Nanobody design against a DUF503 domain-containing protein

The starting design was a nanobody (VHH) modelled against a DUF503 domain-containing protein from an Armatimonadota bacterium, where it lay across a strand and the neighbouring helical surface. Structures and effects on binding all came from a predictive model, and none was measured.

Target sequence: MRPLPGRLLSRPVATVGVLELTFRLEGCRSLKAKRQVLRSLIDRLRHRYEVSVAELEHQDAWDLTTIGVAVISANATLVRRMLDDLVDYADGSTDAELIEVHTELFGAGD

Starting design: QVQLQESGGGLVQAGESLRLSCAASGGTSSIKVMGWFRQAPGKEREFVASITLSRSLIYAMDFVKGRFTISRDNSKNTLYLQMNSLKPEDTAVYYCAARNSDKLSFFPPSWDYWGQGTQVTVSS

Here is the predicted structure of the unmutated complex.
Amino acid sequence: MRPLPGRLLSRPVATVGVLELTFRLEGCRSLKAKRQVLRSLIDRLRHRYEVSVAELEHQDAWDLTTIGVAVISANATLVRRMLDDLVDYADGSTDAELIEVHTELFGAGD
Amino acid sequence: QVQLQESGGGLVQAGESLRLSCAASGGTSSIKVMGWFRQAPGKEREFVASITLSRSLIYAMDFVKGRFTISRDNSKNTLYLQMNSLKPEDTAVYYCAARNSDKLSFFPPSWDYWGQGTQVTVSS
Repeated sequence: MRPLPGRLLSRPVATVGVLELTFRLEGCRSLKAKRQVLRSLIDRLRHRYEVSVAELEHQDAWDLTTIGVAVISANATLVRRMLDDLVDYADGSTDAELIEVHTELFGAGD
Repeated sequence: QVQLQESGGGLVQAGESLRLSCAASGGTSSIKVMGWFRQAPGKEREFVASITLSRSLIYAMDFVKGRFTISRDNSKNTLYLQMNSLKPEDTAVYYCAARNSDKLSFFPPSWDYWGQGTQVTVSS
């Protein structure tokens, strides 16, 4: 049995950052129109950032969407900066109005 | 010169509620975002939630969902944090903060003005 340090158990190897971005889609009046806006937004996030992106909620609403974004790095400071940059980039969208953001970090240890 | 003054902290039992207030005064016309941070003993200051003053865009940590609500009064000089279903893990000094920029950030160094803090203690 190995002795452990008196402090357990941060995961020093990786930090995962998660965003939930809620958008209102002004002027959107059908699920078809929503899918075009959503596809464009998701594609832009994926191509600008090396992140995982998916719609999480409001799939049946035509004027509202919540998308999730996940990023991972061994560098916790980089994850935090990427999350801030992502939010700022998302807030600049002309097709959808960002109205609420939630975030969570895993493995950072603080 | 902007000054922020927190109030409403105290000792409560787990499951109870508190409402924190932050009064802003001085040259407040430059303020674009207000928010709350907290610092538990031995830990670094962490973001709780913020709101933009122009369009009420909310940025919040996930632990806030369903329990804490950030808001402000119509005069735009007072920020609130309604904290429901409090847990011992919420025990911390809560700080009001403000930014001159309307860009959102959960980094403490990005914030321009800070209050002195108000203590919240939640006993089991």

Residues are numbered sequentially along each chain, not by an antibody scheme. Binder Ile58, Ala60 and Asp62, running from CDR2 into the framework, made backbone hydrogen bonds with Val101 and Thr103 of the target strand. On either side, binder Arg55 formed salt bridges with target Asp91 and Glu97, and binder Lys65 with target Glu20. CDR3 residues 103 to 107 covered the target's helical surface from Arg80 to Asp88. This nanobody served as the first working design.

Round 1. K103R replaced a CDR3 lysine that lay against target Asp88 and formed a salt bridge with it. The replacement was predicted to be neutral and was not kept. Arginine paired with both Asp85 and Asp88 of the target, suggesting that a second charge pair was worth little here.

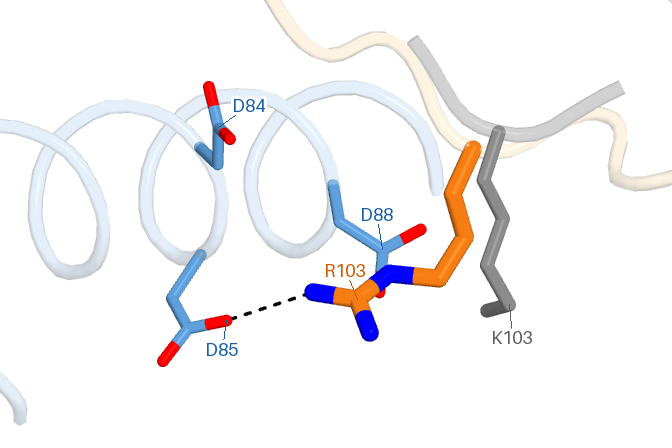
Close-up of K103R, with the old side chain in gray, the new one in orange, and target Asp84, Asp85 and Asp88 in blue. The close-ups each come from a single predicted structure, whose polar contacts are dashed; some don't hold up in repeat predictions, and the text doesn't count them.

Round 2. L57F put an aromatic ring in place of the CDR2 leucine resting on target Leu98 and Ile99. Predicted affinity fell sharply, and leucine stayed. The variant could not be placed reliably on the target, perhaps because the ring was too bulky to sit beside the paired backbones.

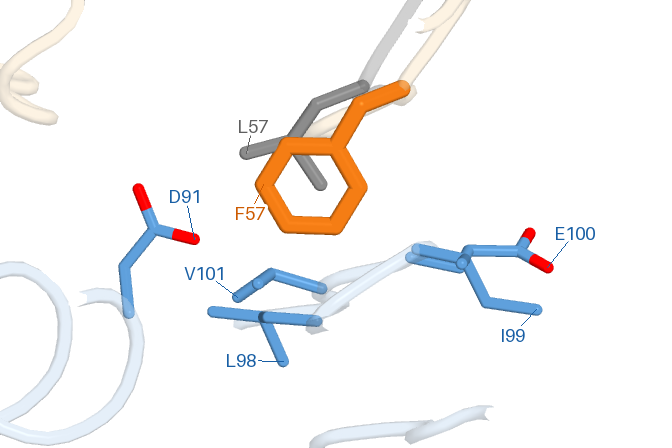
L57F with target Asp91 and Leu98 to Val101.

Round 3. Y59D exchanged the CDR2 tyrosine lying over target Val101 and Thr103 for a small acid. This was predicted to be strongly deleterious and was dropped. No dependable binding arrangement emerged. Aspartate probably removed useful packing while bringing a charge to a largely nonpolar patch.

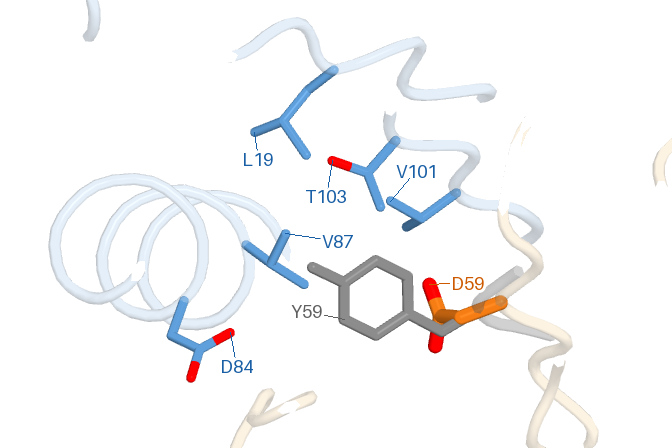
Y59D with target Leu19, Asp84, Val87, Val101 and Thr103.

Round 4. K32A shortened a CDR1 lysine that had no consistent contact with the target. A large fall in predicted affinity followed, so lysine was retained. The variant's placement was uncertain, and the contacts did not explain why. Binder Lys32 may have helped shape the binding loops.

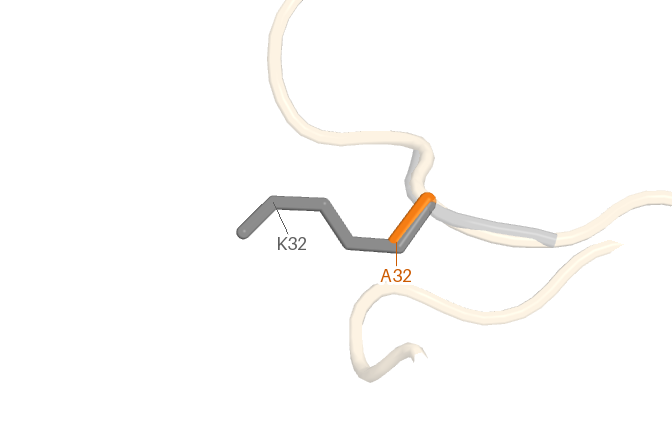
Close-up of K32A, with no target residue near enough to be drawn.

Round 5. F107L replaced the CDR3 phenylalanine lying against target Arg80 and Arg81. Predicted affinity rose, and the variant became the working design. Leucine touched target Arg80 and Asp84. Elsewhere, binder Leu57 gained contact with target Glu100, while binder Phe106 lost contact with target Thr103. The smaller side chain may have let the loop settle more comfortably on the helix.

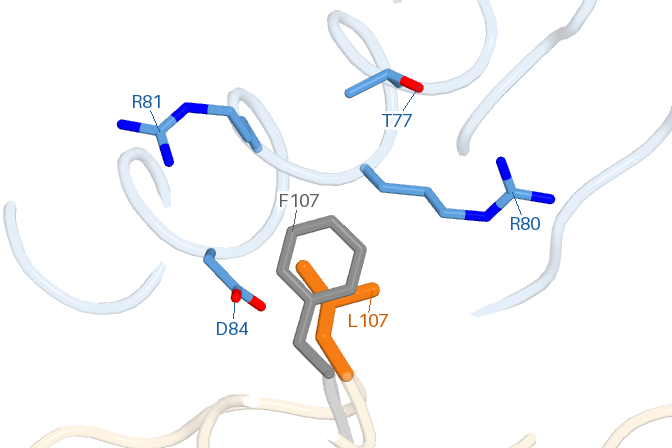
F107L with target Thr77, Arg80, Arg81 and Asp84.

Round 6. F106W enlarged the CDR3 ring that sat among target Arg80, Leu83 and Leu105. It was predicted to be deleterious and was set aside. Tryptophan kept those contacts, reached target Thr103, and hydrogen-bonded to Asp84 and the Arg80 backbone. Binder Tyr59 also gained a hydrogen bond to target Asp84. These additions did not account for the loss, though the double ring may have fitted with some strain.

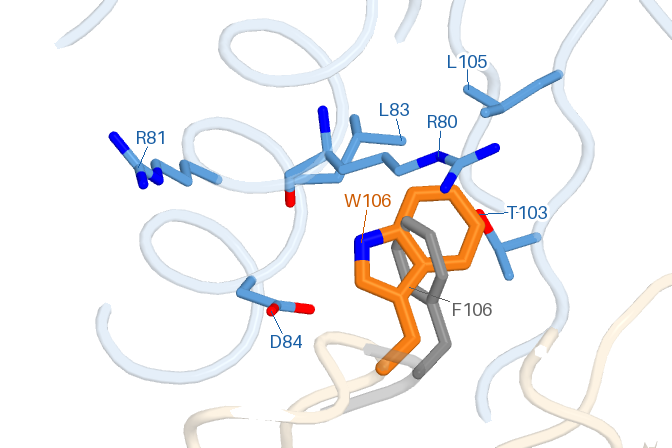
F106W with target Arg80, Arg81, Leu83, Asp84, Thr103 and Leu105.

Round 7. K103Y swapped the CDR3 lysine beside target Asp88 for an uncharged aromatic residue. Predicted affinity fell, leaving the working design unchanged. Tyrosine touched target Asp84 and Asp88 and hydrogen-bonded to the backbone of Asp84 and Asp85, while binder Leu57 lost contact with target Glu100. Since arginine had been tolerated, this acidic patch probably preferred a positive charge to neutral hydrogen bonds.

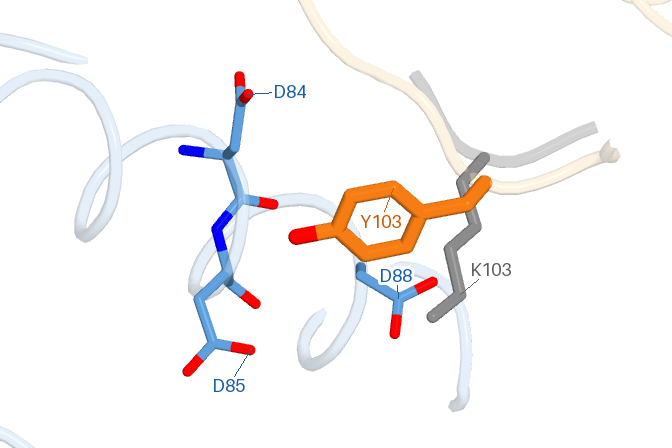
K103Y with target Asp84, Asp85 and Asp88.

Round 8. L57K introduced a charge at the CDR2 leucine, which now touched target Leu98, Ile99 and Glu100. The replacement was predicted to be highly deleterious and was discarded. The model found no convincing placement for the binder. Any attraction to Glu100 apparently could not make up for putting a charge against two nonpolar residues.

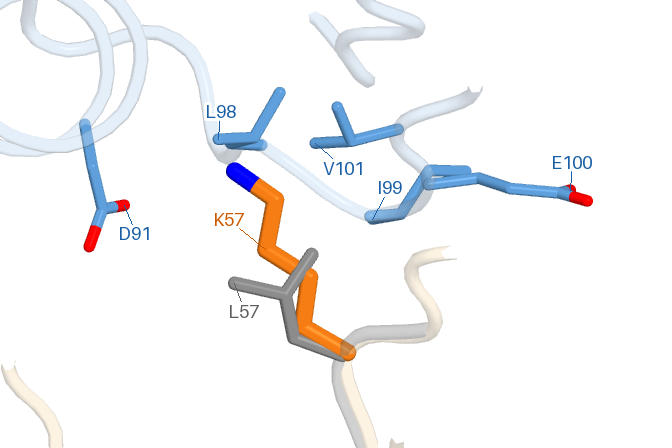
L57K with target Asp91 and Leu98 to Val101.

Round 9. L57F was tried again, now alongside binder Leu107, replacing the leucine that contacted target Leu98, Ile99 and Glu100. Predicted affinity fell steeply, and Leu57 remained. Once more there was no reliable bound structure, which suggested a local problem of fit that the CDR3 change had not relieved.

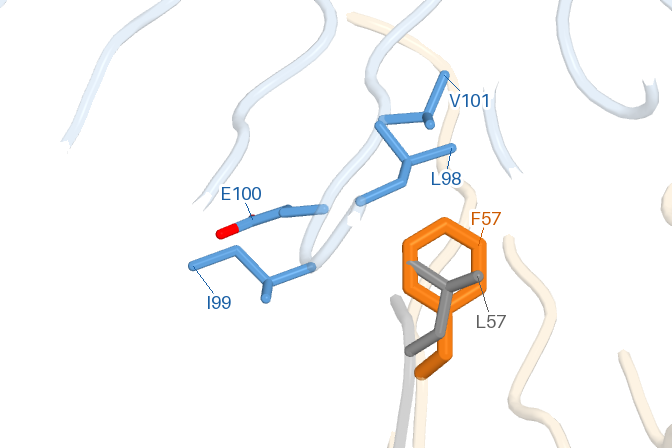
L57F with target Leu98, Ile99, Glu100 and Val101.

Round 10. R55V put a short nonpolar side chain in place of the CDR2 arginine paired with target Asp91. The predicted effect was strongly deleterious, so arginine was kept. Valine made no lasting contact with the target. It had neither the reach nor the charge for the salt bridge, which likely anchored this end of the interface.

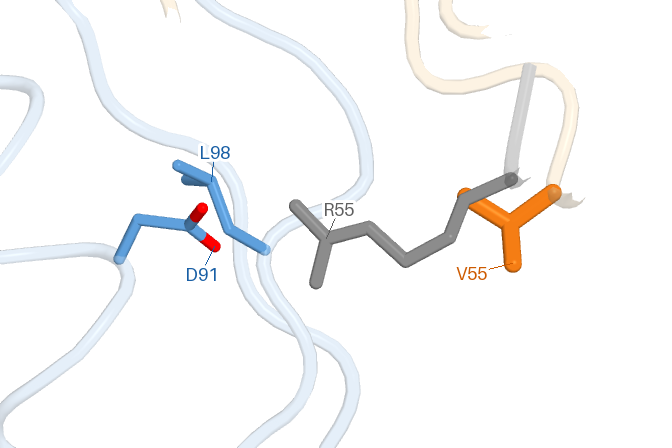
R55V with target Asp91 and Leu98.

Round 11. I58R changed a CDR2 residue whose contact was a backbone hydrogen bond with target Val101. Predicted affinity held about level, and the replacement was not adopted. Arginine preserved that bond and added a salt bridge to target Glu100. The position seemed to contribute mainly through its backbone, with the new charge pair perhaps offset by the cost of shedding water.

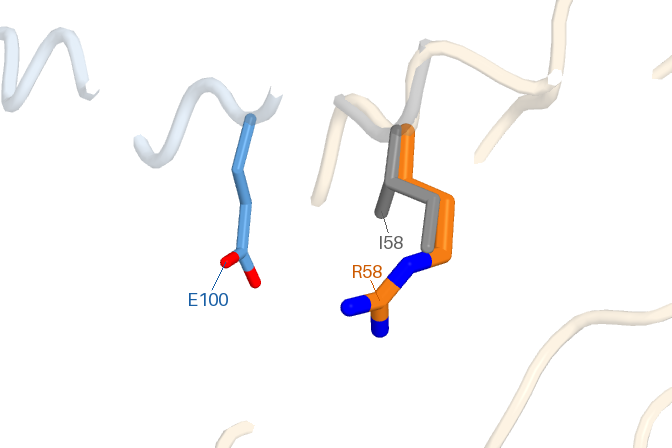
I58R with target Glu100.

Round 12. L57I moved the branch point of the CDR2 side chain lying on target Leu98, Ile99 and Glu100. This was predicted to be beneficial and entered the working design. Isoleucine touched only Leu98 and Ile99, but binder Ile58 gained a backbone hydrogen bond with target Ile99. Isoleucine favors an extended backbone, so it may have improved strand pairing while keeping the size and nonpolar character of leucine.

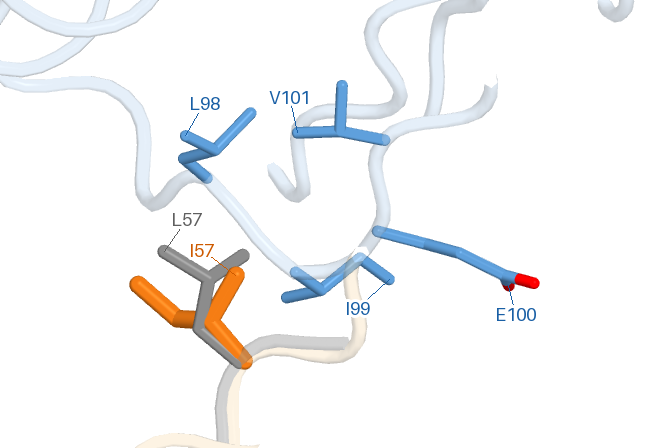
L57I with target Leu98, Ile99, Glu100 and Val101.

Round 13. Y59W placed a larger ring at the CDR2 position covering target Val101 and Thr103. Predicted affinity rose, and tryptophan was carried forward. It touched both Val87 and Val101 of the target and hydrogen-bonded to Thr103. Binder Leu104 gained contact with target Asp91, binder Asp62 no longer sat near the like charge of target Glu20, and binder Lys65 lost contact with target His102. The broad ring probably helped by spanning the valines of helix and strand.

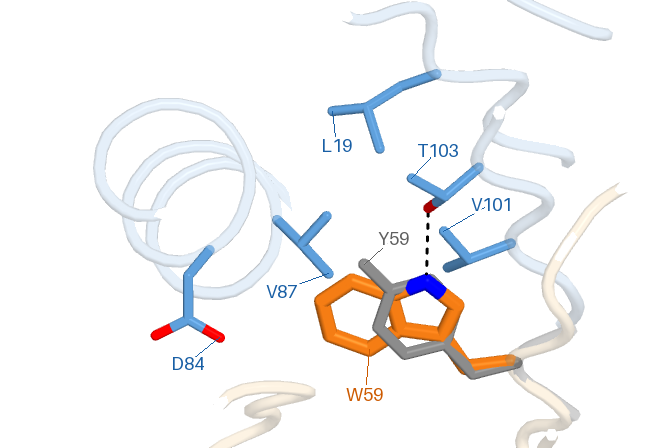
Y59W with target Leu19, Asp84, Val87, Val101 and Thr103.

Round 14. L104W enlarged the CDR3 leucine that met target Val87 and Asp91. The change was predicted to be deleterious and was not retained. Tryptophan additionally reached target Asp88 and Leu98 and hydrogen-bonded to Asp91. However, binder Ile58 lost its backbone bond with target Ile99, binder Lys103 lost its packing against target Asp88, and binder Asp62 again approached target Glu20. The bulk seemed to gain local contacts at the expense of the wider fit.

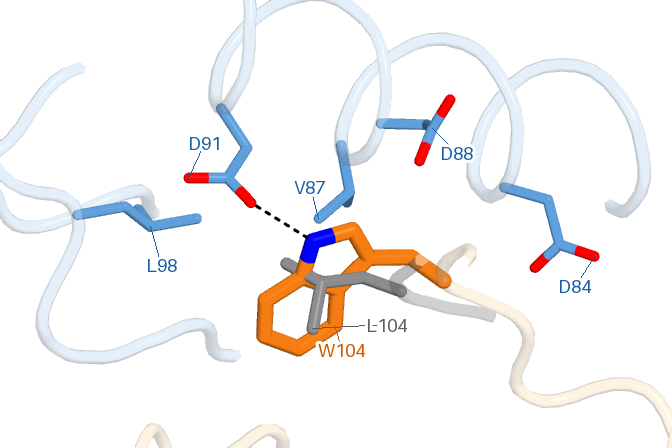
L104W with target Asp84, Val87, Asp88, Asp91 and Leu98.

Round 15. L104M put an unbranched chain at the same position, beside target Val87 and Asp91. The prediction was neutral, and leucine stayed. Methionine kept the Asp91 contact but not the one with Val87, while binder Phe106 gained contact with target Thr103. A flexible nonpolar residue of similar size was apparently an adequate substitute.

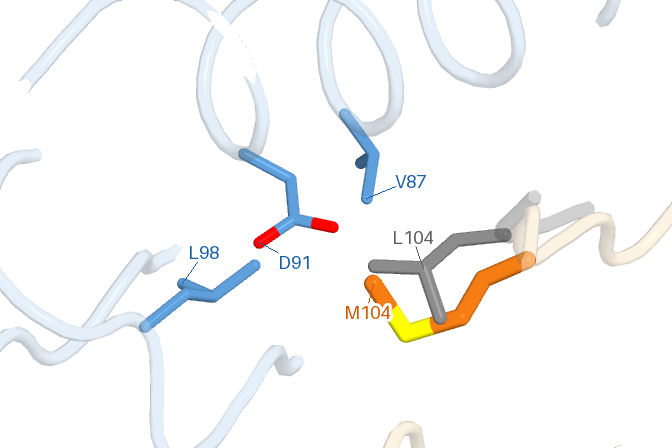
L104M with target Val87, Asp91 and Leu98.

Round 16. W59L substituted leucine for the CDR2 tryptophan that touched target Val87 and Val101 and hydrogen-bonded to Thr103. Predicted affinity fell, so the working design kept tryptophan. Leucine reached only Val101. Binder Met61 lost contact with target Thr103, and binder Asp62 and Lys65 were again near target Glu20 and His102, respectively. Nonpolar character alone seemed insufficient to match the large ring.

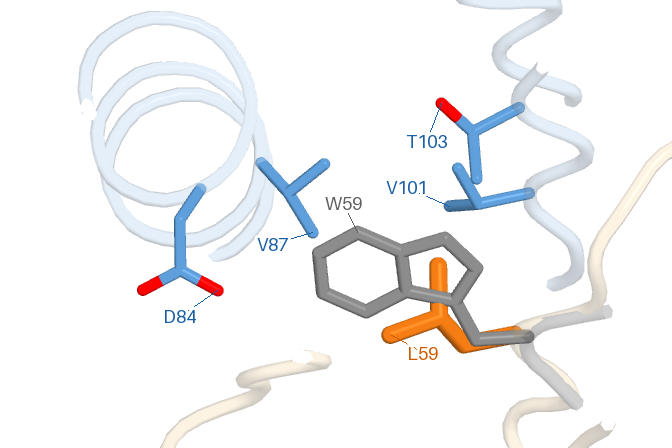
W59L with target Asp84, Val87, Val101 and Thr103.

Round 17. L107D placed an acid at the CDR3 leucine, which by now lay against target Arg80, Arg81 and Asp84. It was predicted to be deleterious and was dropped. Aspartate formed a salt bridge with Arg80 but sat close to the negative Asp84. Among other shifts, binder Lys103 gained a salt bridge with target Asp88, and binder Leu104 lost contact with target Asp91. Repulsion and lost packing probably outweighed the new charge pairs.

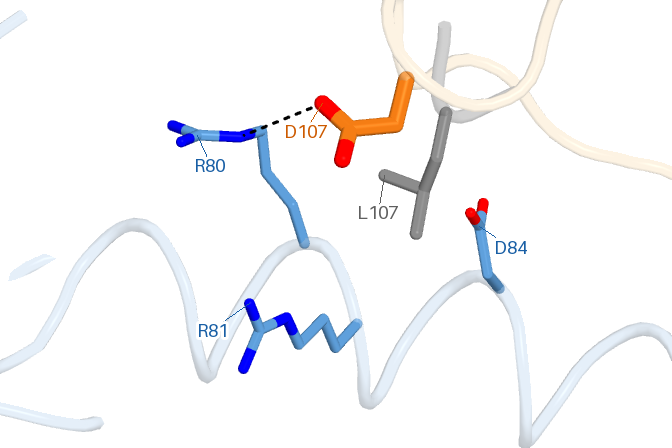
L107D with target Arg80, Arg81 and Asp84.

Round 18. F106Y added a hydroxyl to the CDR3 phenylalanine that touched target Arg80, Leu83 and Asp84 and bonded to Asp84 through its own backbone. Predicted affinity was essentially unchanged, and phenylalanine remained. Tyrosine gained a hydrogen bond to the Arg80 backbone and lost the Leu83 contact, plausibly an even trade.

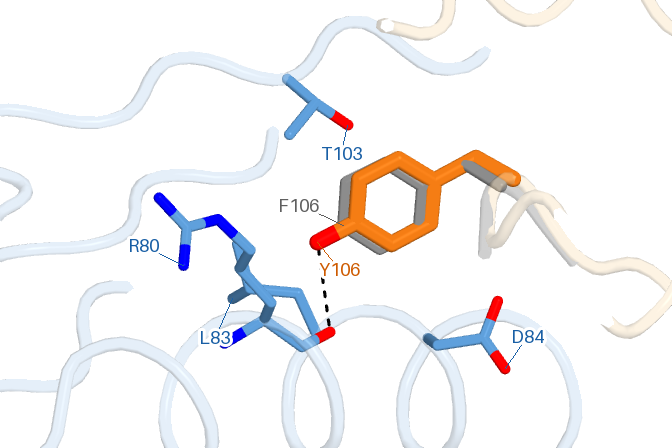
F106Y with target Arg80, Leu83, Asp84 and Thr103.

Round 19. F106K replaced the same ring, lying on target Arg80, Leu83 and Asp84, with a flexible positive side chain. Predicted affinity fell greatly, and the variant was discarded. The binder adopted a different orientation, in which Lys106 paired with target Asp91, hydrogen-bonded to the backbone of Leu98 and Ile99, and lay against Ile99. The move suggested that the ring had helped hold CDR3 in its place on the helix.

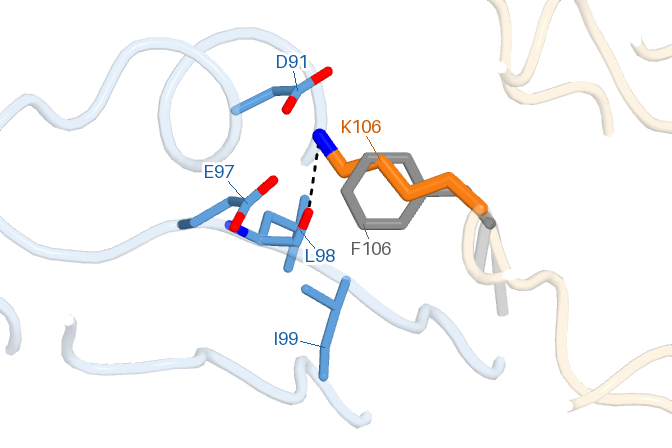
F106K with target Asp91, Glu97, Leu98 and Ile99.

The best design overall carried F107L, L57I and Y59W. Its predicted affinity was far above that of the starting design, and its interface was modelled with confidence.

Final design: QVQLQESGGGLVQAGESLRLSCAASGGTSSIKVMGWFRQAPGKEREFVASITLSRSIIWAMDFVKGRFTISRDNSKNTLYLQMNSLKPEDTAVYYCAARNSDKLSFLPPSWDYWGQGTQVTVSS

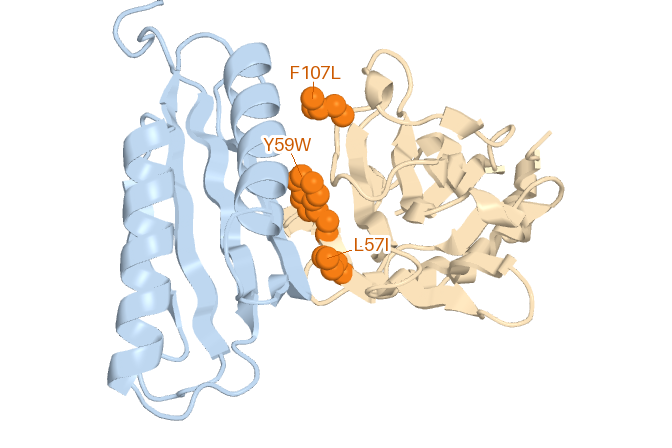
The whole final complex, with the target in pale blue, the binder in pale orange, and the side chains changed by L57I, Y59W and F107L as orange spheres.

Against this target, the predictions favor a binder that pairs its backbone at positions 58, 60 and 62 with target Ile99, Val101 and Thr103 while CDR3 covers the adjacent helix. In CDR2 they favor arginine at 55 to reach target Asp91, a compact branched nonpolar residue at 57, preferably isoleucine, and tryptophan at 59 to span target Val87 and Val101. In CDR3 they favor a positive charge at 103, a medium-sized nonpolar residue at 104, a single aromatic ring at 106 and leucine at 107. They also favor keeping binder Lys32, despite its lack of a steady contact.

The predictions argue against lysine at 57 or 106 and aspartate at 59 or 107, where a charge replaced nonpolar packing, and against extra bulk at 57 or tryptophan at 104 or 106. Added salt bridges and hydrogen bonds did not reliably raise predicted affinity. The gains came from adjusting the size and shape of side chains that already lay against the target.